# Designing a Binder for a Bacterial Monooxygenase

What is the target? It is an antibiotic biosynthesis monooxygenase from Oceanidesulfovibrio, and the chain shown may be one domain of it: MVMSDDAVIVLAMLTFKNGLPREVRDFLPELVAKTRAEAGCIRYVPHLPSENDSKLYFHEEWENATALEKHAASEHLKKFRELAAPHLVDGKSDVTLWRAIA

What is the starting point? It is a minibinder of 88 residues, which serves as the first parent sequence: DVEDELSEEELEKLWAQMDLDDAFEILMVYLQQAARTKDIEKKINLLKRAIFSLKYIRKNYSDEDIREIAEEILEMVEEMLEEAEAQQ

Modelled complex:
């Protein structure tokens, strides 16, 4: 399906020093449920690699930049960042913006 | 529908909840969408939101390199806005 010109696609990769921490894994259902309930959230799906838990990959789609902006300020994302940050390689995530080609 | 217009006070409250990486991510979204859109009214709105973001970063982050970068980008974006408004 072709998304509108306003839509924002985010692909975010988090790499963990010692695999996915239990506290992060345990919070993911709440993060996902609250994020999907946000106005303007079209898609929000975390993935693990098929054979390990060294990375967490988010596929996100938002109706417009304002929807993502409100998500960036949300309490559930803030909590997720606090839980995840001590465990990230170099303390960083790889977040990139995309557009649909078809 | 997502609310399209927030007051300056509401925006400042949202931005106070972001860390620097989130702030630059949101700035980049506004700038990249402004560069892509063919709708001049949308471009103007996106550039104005980018200007808010840059002014917030300049005001609220103490790192001098961050403030200098924000200032340089702000000058560019203000020129882009002026050009876009001339097309309206």
């Amino acid at each position: 399906m072709v998304m509108s010109d306003d839509a924002v696609i985010v692909l975010a990769m988090l790499t963990f020093k010692n695999g996915l921490p239990r506290e992060v894994r345990d919070f993911l259902p709440e993060l996902v449920a609250k994020t999907r309930a946000e106005a303007g959230c079209i898609r929000y799906v975390p993935h693990l690699p098929s054979e390990n838990d060294s990375k967490l990959y988010f596929h996100e789609e938002w109706e417009n930049a304002t929807a993502l902006e409100k998500h960036a300020a949300s309490e559930h994302l803030k909590k997720f960042r606090e839980l995840a940050a001590p465990h990230l390689v170099d303390g960083k995530s790889d977040v990139t913006l995309w557009r649909a080609i078809a | 529908d997502v609310e399209d217009e927030l007051s300056e006070e509401e925006l400042e409250k949202l931005w106070a909840q972001m860390d620097l990486d989130d702030a630059f991510e949101i700035l980049m979204v506004y700038l990249q969408q402004a560069a892509r859109t063919k709708d001049i009214e949308k471009k103007i709105n996106l550039l104005k939101r980018a200007i808010f973001s840059l002014k917030y970063i300049r005001k609220n982050y103490s790192d001098e390199d961050i403030r200098e970068i924000a200032e340089e980008i702000l000058e560019m974006v203000e020129e882009m806005l002026e050009e876009a408004e001339a097309q309206q």

Where do the two meet? On the target, the modelled site combines a helical face (Ala65, Thr66, Leu68, Glu69, Lys70, Ala72, Ala73 and Arg81), strand residues (Val8, Val10, Val95, Leu97 and Trp98) and loop residues (Asp5, Asp6, Ala7, Glu63, Asn64 and Arg99). It is therefore a greasy patch with charges of both signs around it. The binder meets it mostly through its second helix, helped by the first helix, the loops beside it and a few charged residues on the third.

How is each candidate judged? Structures and rankings alike are computed predictions; nothing here is a measured affinity. Each candidate is compared with the parent sequence, which changes only when a candidate ranks higher.

## 1. What do D22N and Y30R do together on the binder's second helix?

The pair ranks lower than the parent sequence, which stays in place. Asp22 forms a salt bridge with the target's Arg81; Asn22 keeps only a hydrogen bond there, while gaining one to the backbone of Ala72. Tyr30 rests on Ala65 and hydrogen-bonds to Glu69. Arg30 keeps the Ala65 contact, bonds to Thr66 and forms a salt bridge with Glu69. Losing the negative charge at 22 may be the cost, but the two mutations are not separated.

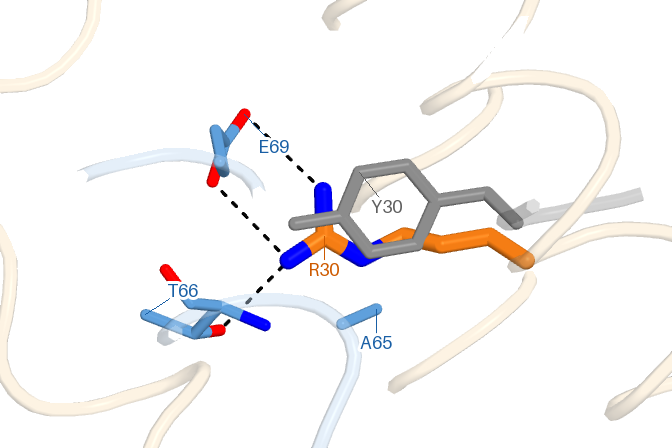
Close-up of Y30R, with the old side chain in gray, the new one in orange and target residues Ala65, Thr66 and Glu69 in blue. Only one of the repeated predictions is pictured each time, with dashes for its possible hydrogen bonds; a bond that most other predictions lack is treated as absent in the text.

## 2. What if V29I on helix 2 is combined with R49K on helix 3?

This candidate is expected to hurt badly, and neither mutation is kept. In the parent sequence, Val29 nestles against the target's Val8, Ala65 and Leu97, while Arg49 forms a salt bridge with Glu69. The candidate yields no reliable model of the complex, so its contacts cannot be read. Both swaps are chemically mild, and nothing here shows which one matters.

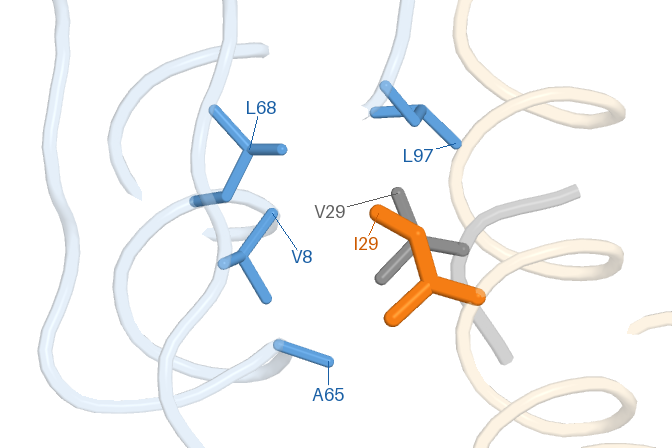
Close-up of V29I, with target residues Val8, Ala65, Leu68 and Leu97.

## 3. How does M18F fare in the loop between helices 1 and 2?

Made alone, it ranks far lower, so Met18 remains. That methionine lies against the target's Glu69 and Ala72. No dependable placement emerges for Phe18, so the contacts offer no explanation. One possibility is that the bulkier, more rigid ring does not suit the loop in this sequence.

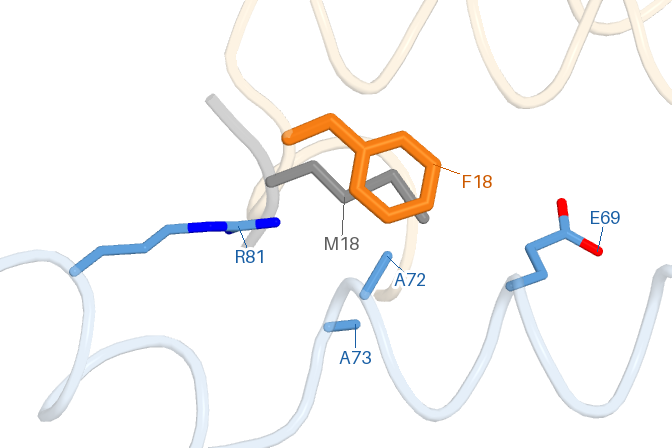
Close-up of M18F, with target residues Glu69, Ala72, Ala73 and Arg81.

## 4. Can helix 1 take a proline, as in L11P?

The mutation is expected to hurt, and the parent sequence is unchanged. Leu11 makes only marginal contact with the target's Glu69, and Pro11 makes none that lasts. Elsewhere, the binder's Leu14 gains Glu69 while Leu6 loses Lys70. Since so little direct contact is at stake, the likelier problem is that proline disrupts the helix.

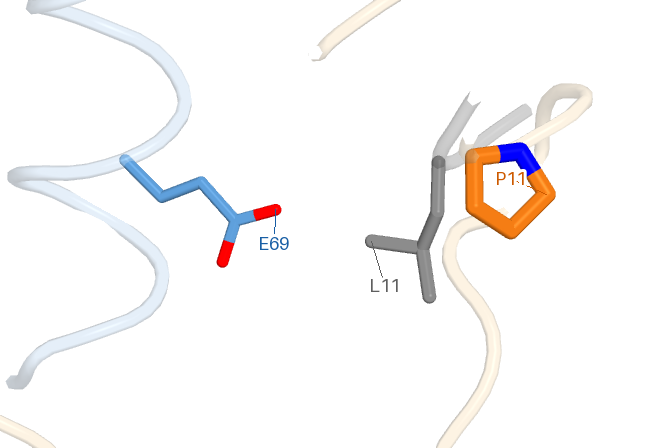
Close-up of L11P, with target residue Glu69.

## 5. What do V2A, L6F, L14V and M28A do as a set?

Together they rank far lower, and none is carried forward. Val2, in the N-terminal loop, covers the target's Ala39 and Ala67, and the smaller Ala2 loses both. The other three positions keep their neighbours: Phe6 still meets Lys70, Val14 still meets Ala73, and residue 28 still only grazes Leu97. Lost greasy surface at position 2 may contribute, but the set does not isolate it.

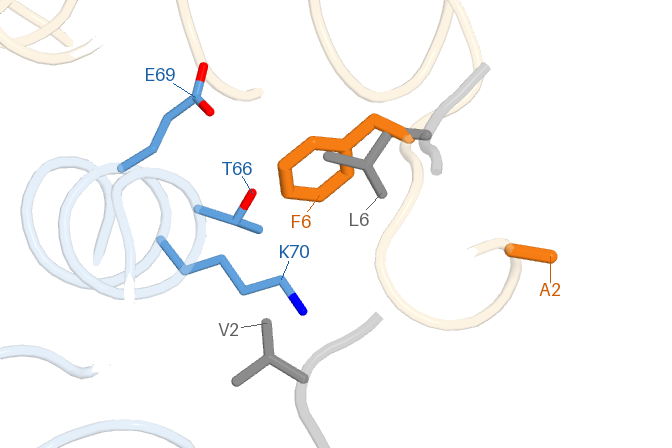
Close-up of V2A and L6F, with the old binder laid onto the new pose and target residues Thr66, Glu69 and Lys70.

## 6. Does V29L on helix 2 work alongside K42R on helix 3?

The pair is expected to hurt badly, leaving the parent sequence as it is. Leu29 holds on to the target's Val8 and Ala65 but loses Leu97. Arg42 preserves the salt bridge that Lys42 makes with Asp6. Nearby, Leu14 picks up Lys70 and Ile26 gives up Ala72. A larger side chain at 29 may fit less well, although the pairing leaves this unproven.

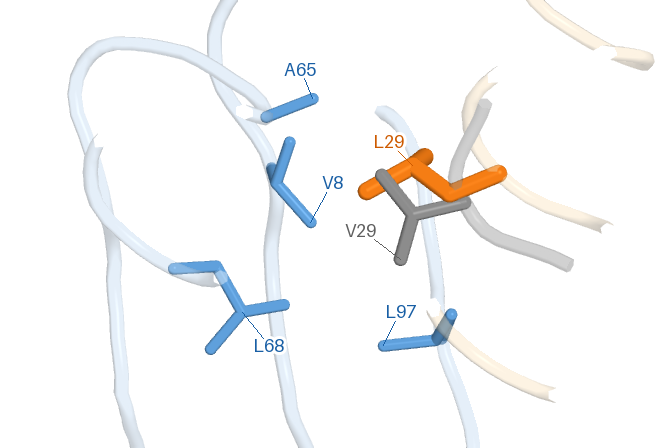
Close-up of V29L, with target residues Val8, Ala65, Leu68 and Leu97.

## 7. What follows from L6M in the N-terminal loop and Q33M on helix 2?

This candidate ranks higher, and both mutations enter the parent sequence. Met6 keeps the contact with the target's Lys70. Gln33 hydrogen-bonds to the backbone of Asp6, whereas Met33 trades that bond for contact with Asp6 and Val8. Leu14 also gains Glu69 and Lys70, and Met18 gains Ala73. A greasy side chain plausibly suits the ground beside Val8, though the pair shares the credit.

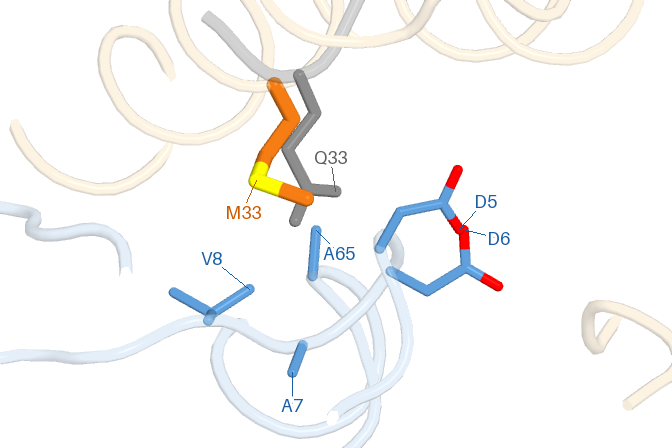
Close-up of Q33M, with target residues Asp5, Asp6, Ala7, Val8 and Ala65.

## 8. How does the interface respond to E3K, L14A, D22K and I26G?

The set ranks far lower, and the parent sequence stands. It puts at stake Leu14's contacts with the target's Glu69, Lys70 and Ala73, Asp22's salt bridge with Arg81, and Ile26's cover over Leu68, Glu69 and Ala72; Glu3 only brushes Asn64. The model of the candidate is too uncertain to show what replaces them. Placing a lysine where an aspartate pairs with Arg81 probably causes repulsion, but four mutations change at once.

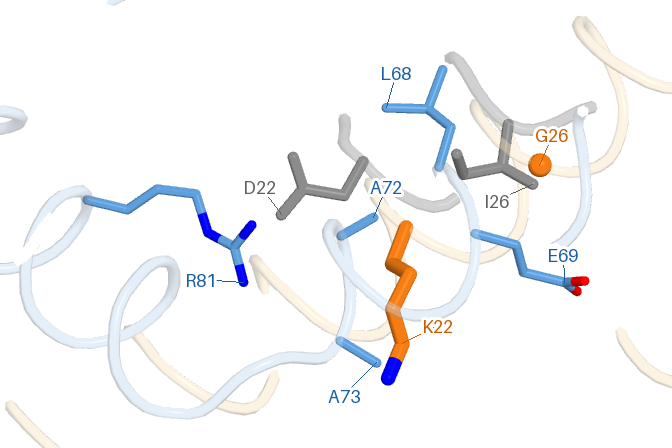
Close-up of D22K and I26G, with the variant laid onto the earlier design's pose and target residues Leu68, Glu69, Ala72, Ala73 and Arg81.

## 9. Is there room for an aromatic ring at position 3, as in E3F?

On its own, E3F is expected to hurt, so Glu3 stays. Glu3 hardly meets the target's Asn64, while Phe3 settles on Ala65. The binder's backbone also gains hydrogen bonds, from Asp1 to Asp6 and Asn64 and from Val2 to Asp6. In exchange, Trp15 loses its hydrogen bond to Glu69, and Val29 and Tyr30 both lose Ala65. The bulky ring may simply crowd out better-placed neighbours.

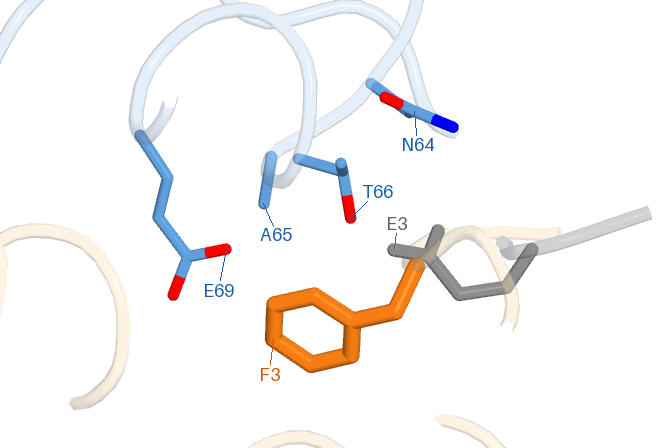
Close-up of E3F, with the old binder laid onto the new pose and target residues Asn64, Ala65, Thr66 and Glu69.

## 10. What does a longer, charged side chain do at position 17, as in Q17R?

Q17R ranks about level with the parent sequence and is not carried forward. Gln17, on helix 1, touches the target's Ala73. Arg17 keeps that contact and adds a hydrogen bond to the same residue's backbone. One extra polar contact apparently makes little difference here.

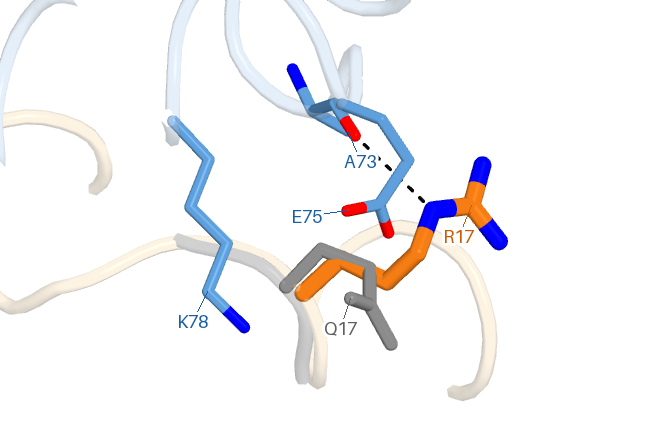
Close-up of Q17R, with target residues Ala73, Glu75 and Lys78.

## 11. What if a charge on helix 2 gives way to a ring, as in E25F?

This single mutation is expected to help, and Phe25 joins the parent sequence. Glu25 lies against the target's Val95 alone; Phe25 reaches Val10, Val95 and Thr96. The one loss is Asp22's packing against Arg81. An acidic side chain has little to offer a valine, so a large greasy one is probably the better match.

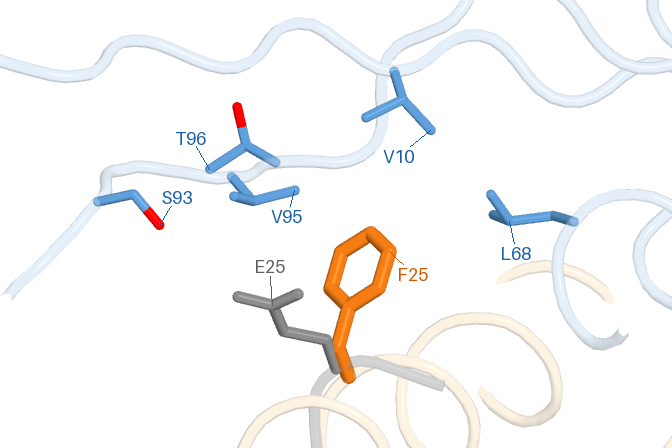
Close-up of E25F, with target residues Val10, Leu68, Ser93, Val95 and Thr96.

## 12. Do L14I, F25Y, V29T and M33F combine well?

As a group they rank far lower, and all four are dropped. Ile14 keeps the target's Ala73 but loses Glu69 and Lys70. Tyr25 still covers Val10 and Val95, adding Leu68 and Leu97 while losing Thr96. Thr29 exchanges Leu68 for Ala65 and Leu97, and Phe33 adds Ala7 to Asp6 and Val8. Elsewhere, Met18 loses Ala72 and Ala73, and Arg36 loses its hydrogen bond to the backbone of Ala7. These losses may outweigh the gains, but no single mutation can be blamed.

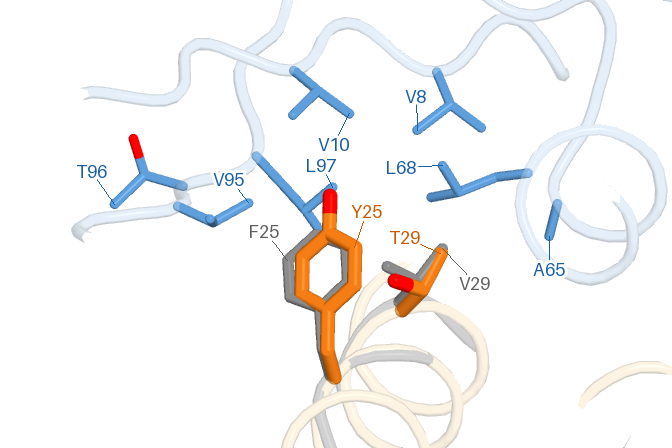
Close-up of F25Y and V29T, with target residues Val8, Val10, Ala65, Leu68, Val95, Thr96 and Leu97.

## 13. What happens with D1S, E3F, I26L and Q32T in one candidate?

The combination is expected to hurt badly, and the parent sequence carries on. Asp1 hydrogen-bonds to the target's Asn64 but sits near the like-charged Glu63; Ser1 scarcely meets Asn64. Phe3 gains contacts with Asn64, Thr66 and Lys70, plus a backbone hydrogen bond to Thr66. Leu26 loses Ala72, while Thr32 keeps Leu97. Phe25 and Val29 gain Leu97, but Val29 gives up Leu68 and Met18 gives up Ala72 and Ala73. With gains and losses this mixed, the contacts do not settle the cause.

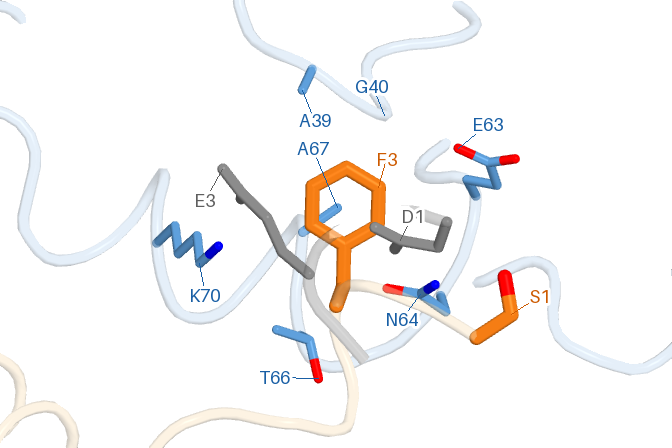
Close-up of E3F and D1S, with target residues Ala39, Gly40, Glu63, Asn64, Thr66, Ala67 and Lys70.

## 14. Can isoleucine serve at both 14 and 18, through L14I and M18I?

The pair ranks lower, so Leu14 and Met18 stay. Ile14 retains the target's Ala73 but loses Glu69 and Lys70. Ile18 retains Ala72 and Ala73 but loses Glu69. Phe25 and Val29 each gain Leu97, which evidently does not compensate. Isoleucine is as greasy as the residues it replaces, so its branched shape may be what reduces the reach.

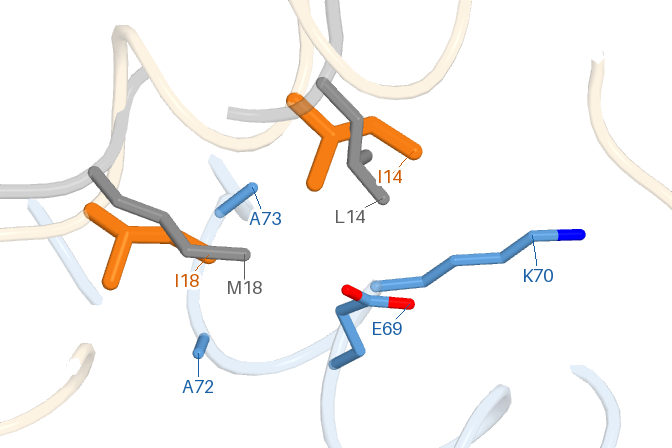
Close-up of M18I and L14I, with target residues Glu69, Lys70, Ala72 and Ala73.

## 15. What do E3Y in the N-terminal loop and I26N on helix 2 bring?

They are expected to hurt badly, and neither is adopted. Glu3 has only slight contact with the target's Thr66 and Lys70, but Ile26 covers Leu68, Glu69 and Ala72. The candidate's modelled pose is not trustworthy, so the new contacts are unknown. Putting a polar asparagine where a greasy side chain meets Leu68 is a plausible cause, not an isolated one.

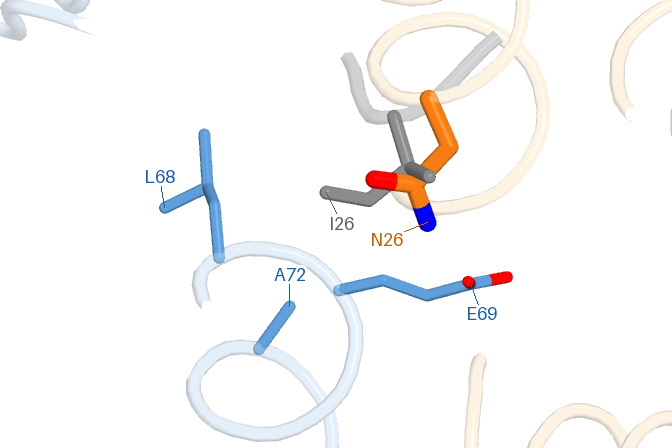
Close-up of I26N, with target residues Leu68, Glu69 and Ala72.

## 16. How do D1S, Q17N, M18F and M28K behave together?

This candidate ranks higher, and all four mutations enter the parent sequence. Ser1 gives up a hydrogen bond to the target's Asn64 but also removes a negative charge near Glu63, which may ease repulsion. Asn17 keeps Ala73, and Phe18 keeps Glu69, Ala72 and Ala73. Lys28 gains Leu97, as do Phe25 and Val29. Tyr30 adds a hydrogen bond to Thr66, while Arg49 loses one there and Phe25 loses Thr96. M18F alone ranks far lower in the starting sequence; the contacts do not reveal why it is tolerated in this company.

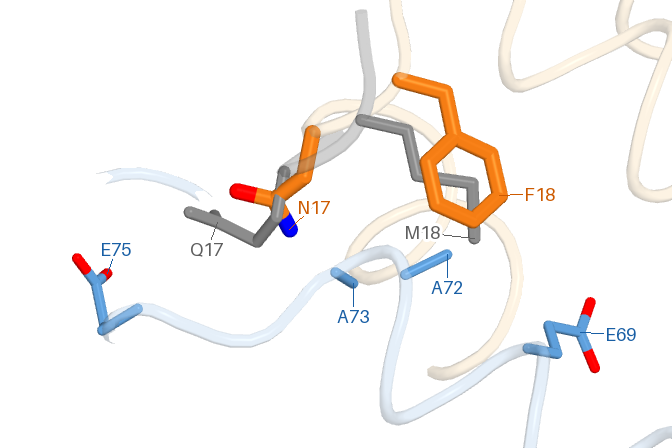
Close-up of M18F and Q17N, with target residues Glu69, Ala72, Ala73 and Glu75.

## 17. Is a smaller greasy side chain enough at position 25, as in F25L?

F25L is expected to hurt, and Phe25 is retained. Phe25 covers the target's Leu68, Val95 and Leu97, whereas Leu25 keeps only the last two. Around it, Val29 also loses Leu68, Tyr30 loses its hydrogen bond to Thr66, and Met33 loses Val8. Leucine is greasy but lacks the ring's broad surface, which probably matters here.

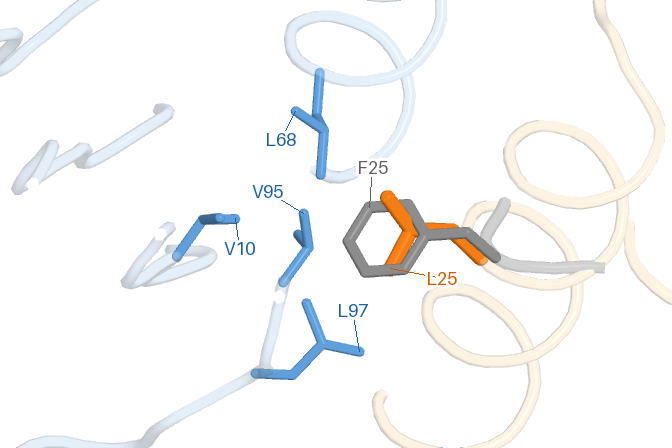
Close-up of F25L, with target residues Val10, Leu68, Val95 and Leu97.

## Which sequence comes out on top?

The best design carries D1S, L6M, Q17N, M18F, E25F, M28K and Q33M, and it ranks far higher than the starting sequence: SVEDEMSEEELEKLWANFDLDDAFFILKVYLQMAARTKDIEKKINLLKRAIFSLKYIRKNYSDEDIREIAEEILEMVEEMLEEAEAQQ

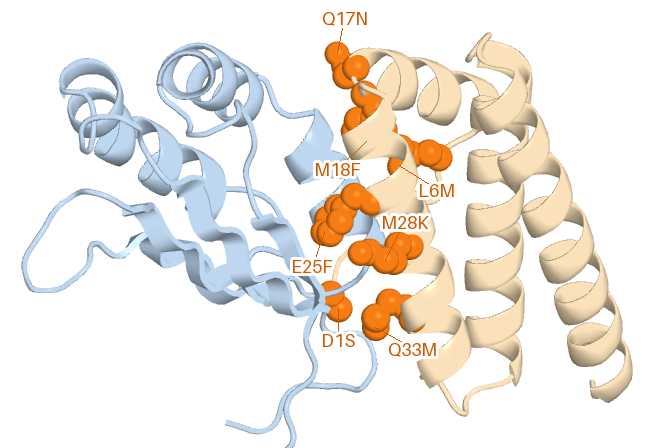
The whole final complex, with the target in pale blue, the binder in pale orange and the side chains that differ from the start as orange spheres.

## What does this target want from a binder?

Above all, the predictions favor a greasy second helix. Position 25 gives the clearest lesson, because phenylalanine ranks above both glutamate and leucine in single swaps. It lies over the target's Leu68, Val95 and Leu97. Next to it, Val29 and Ile26 are best left alone: every candidate that changes either one ranks far lower, though always with other mutations present. Met33 suits the ground by Asp6 and Val8, but it arrives together with L6M.

What belongs on the helical face? Leu14 meets Glu69, Lys70 and Ala73, and valine, alanine and isoleucine all appear there only in lower-ranking sets. Position 18 depends on context: phenylalanine fails alone in the starting sequence, yet belongs to the best design. Position 17 seems undemanding.

Where do charges belong? The predictions favor an acid at 22 facing Arg81, and basic residues at 42 and 49 facing Asp6 and Glu69. The evidence is indirect, since mutations at these positions are never tested alone, and K42R keeps its salt bridge.

What is best avoided? Proline at 11 and phenylalanine at 3 each rank lower alone. More broadly, a new contact is no guarantee of a better prediction, particularly when neighbouring residues lose theirs.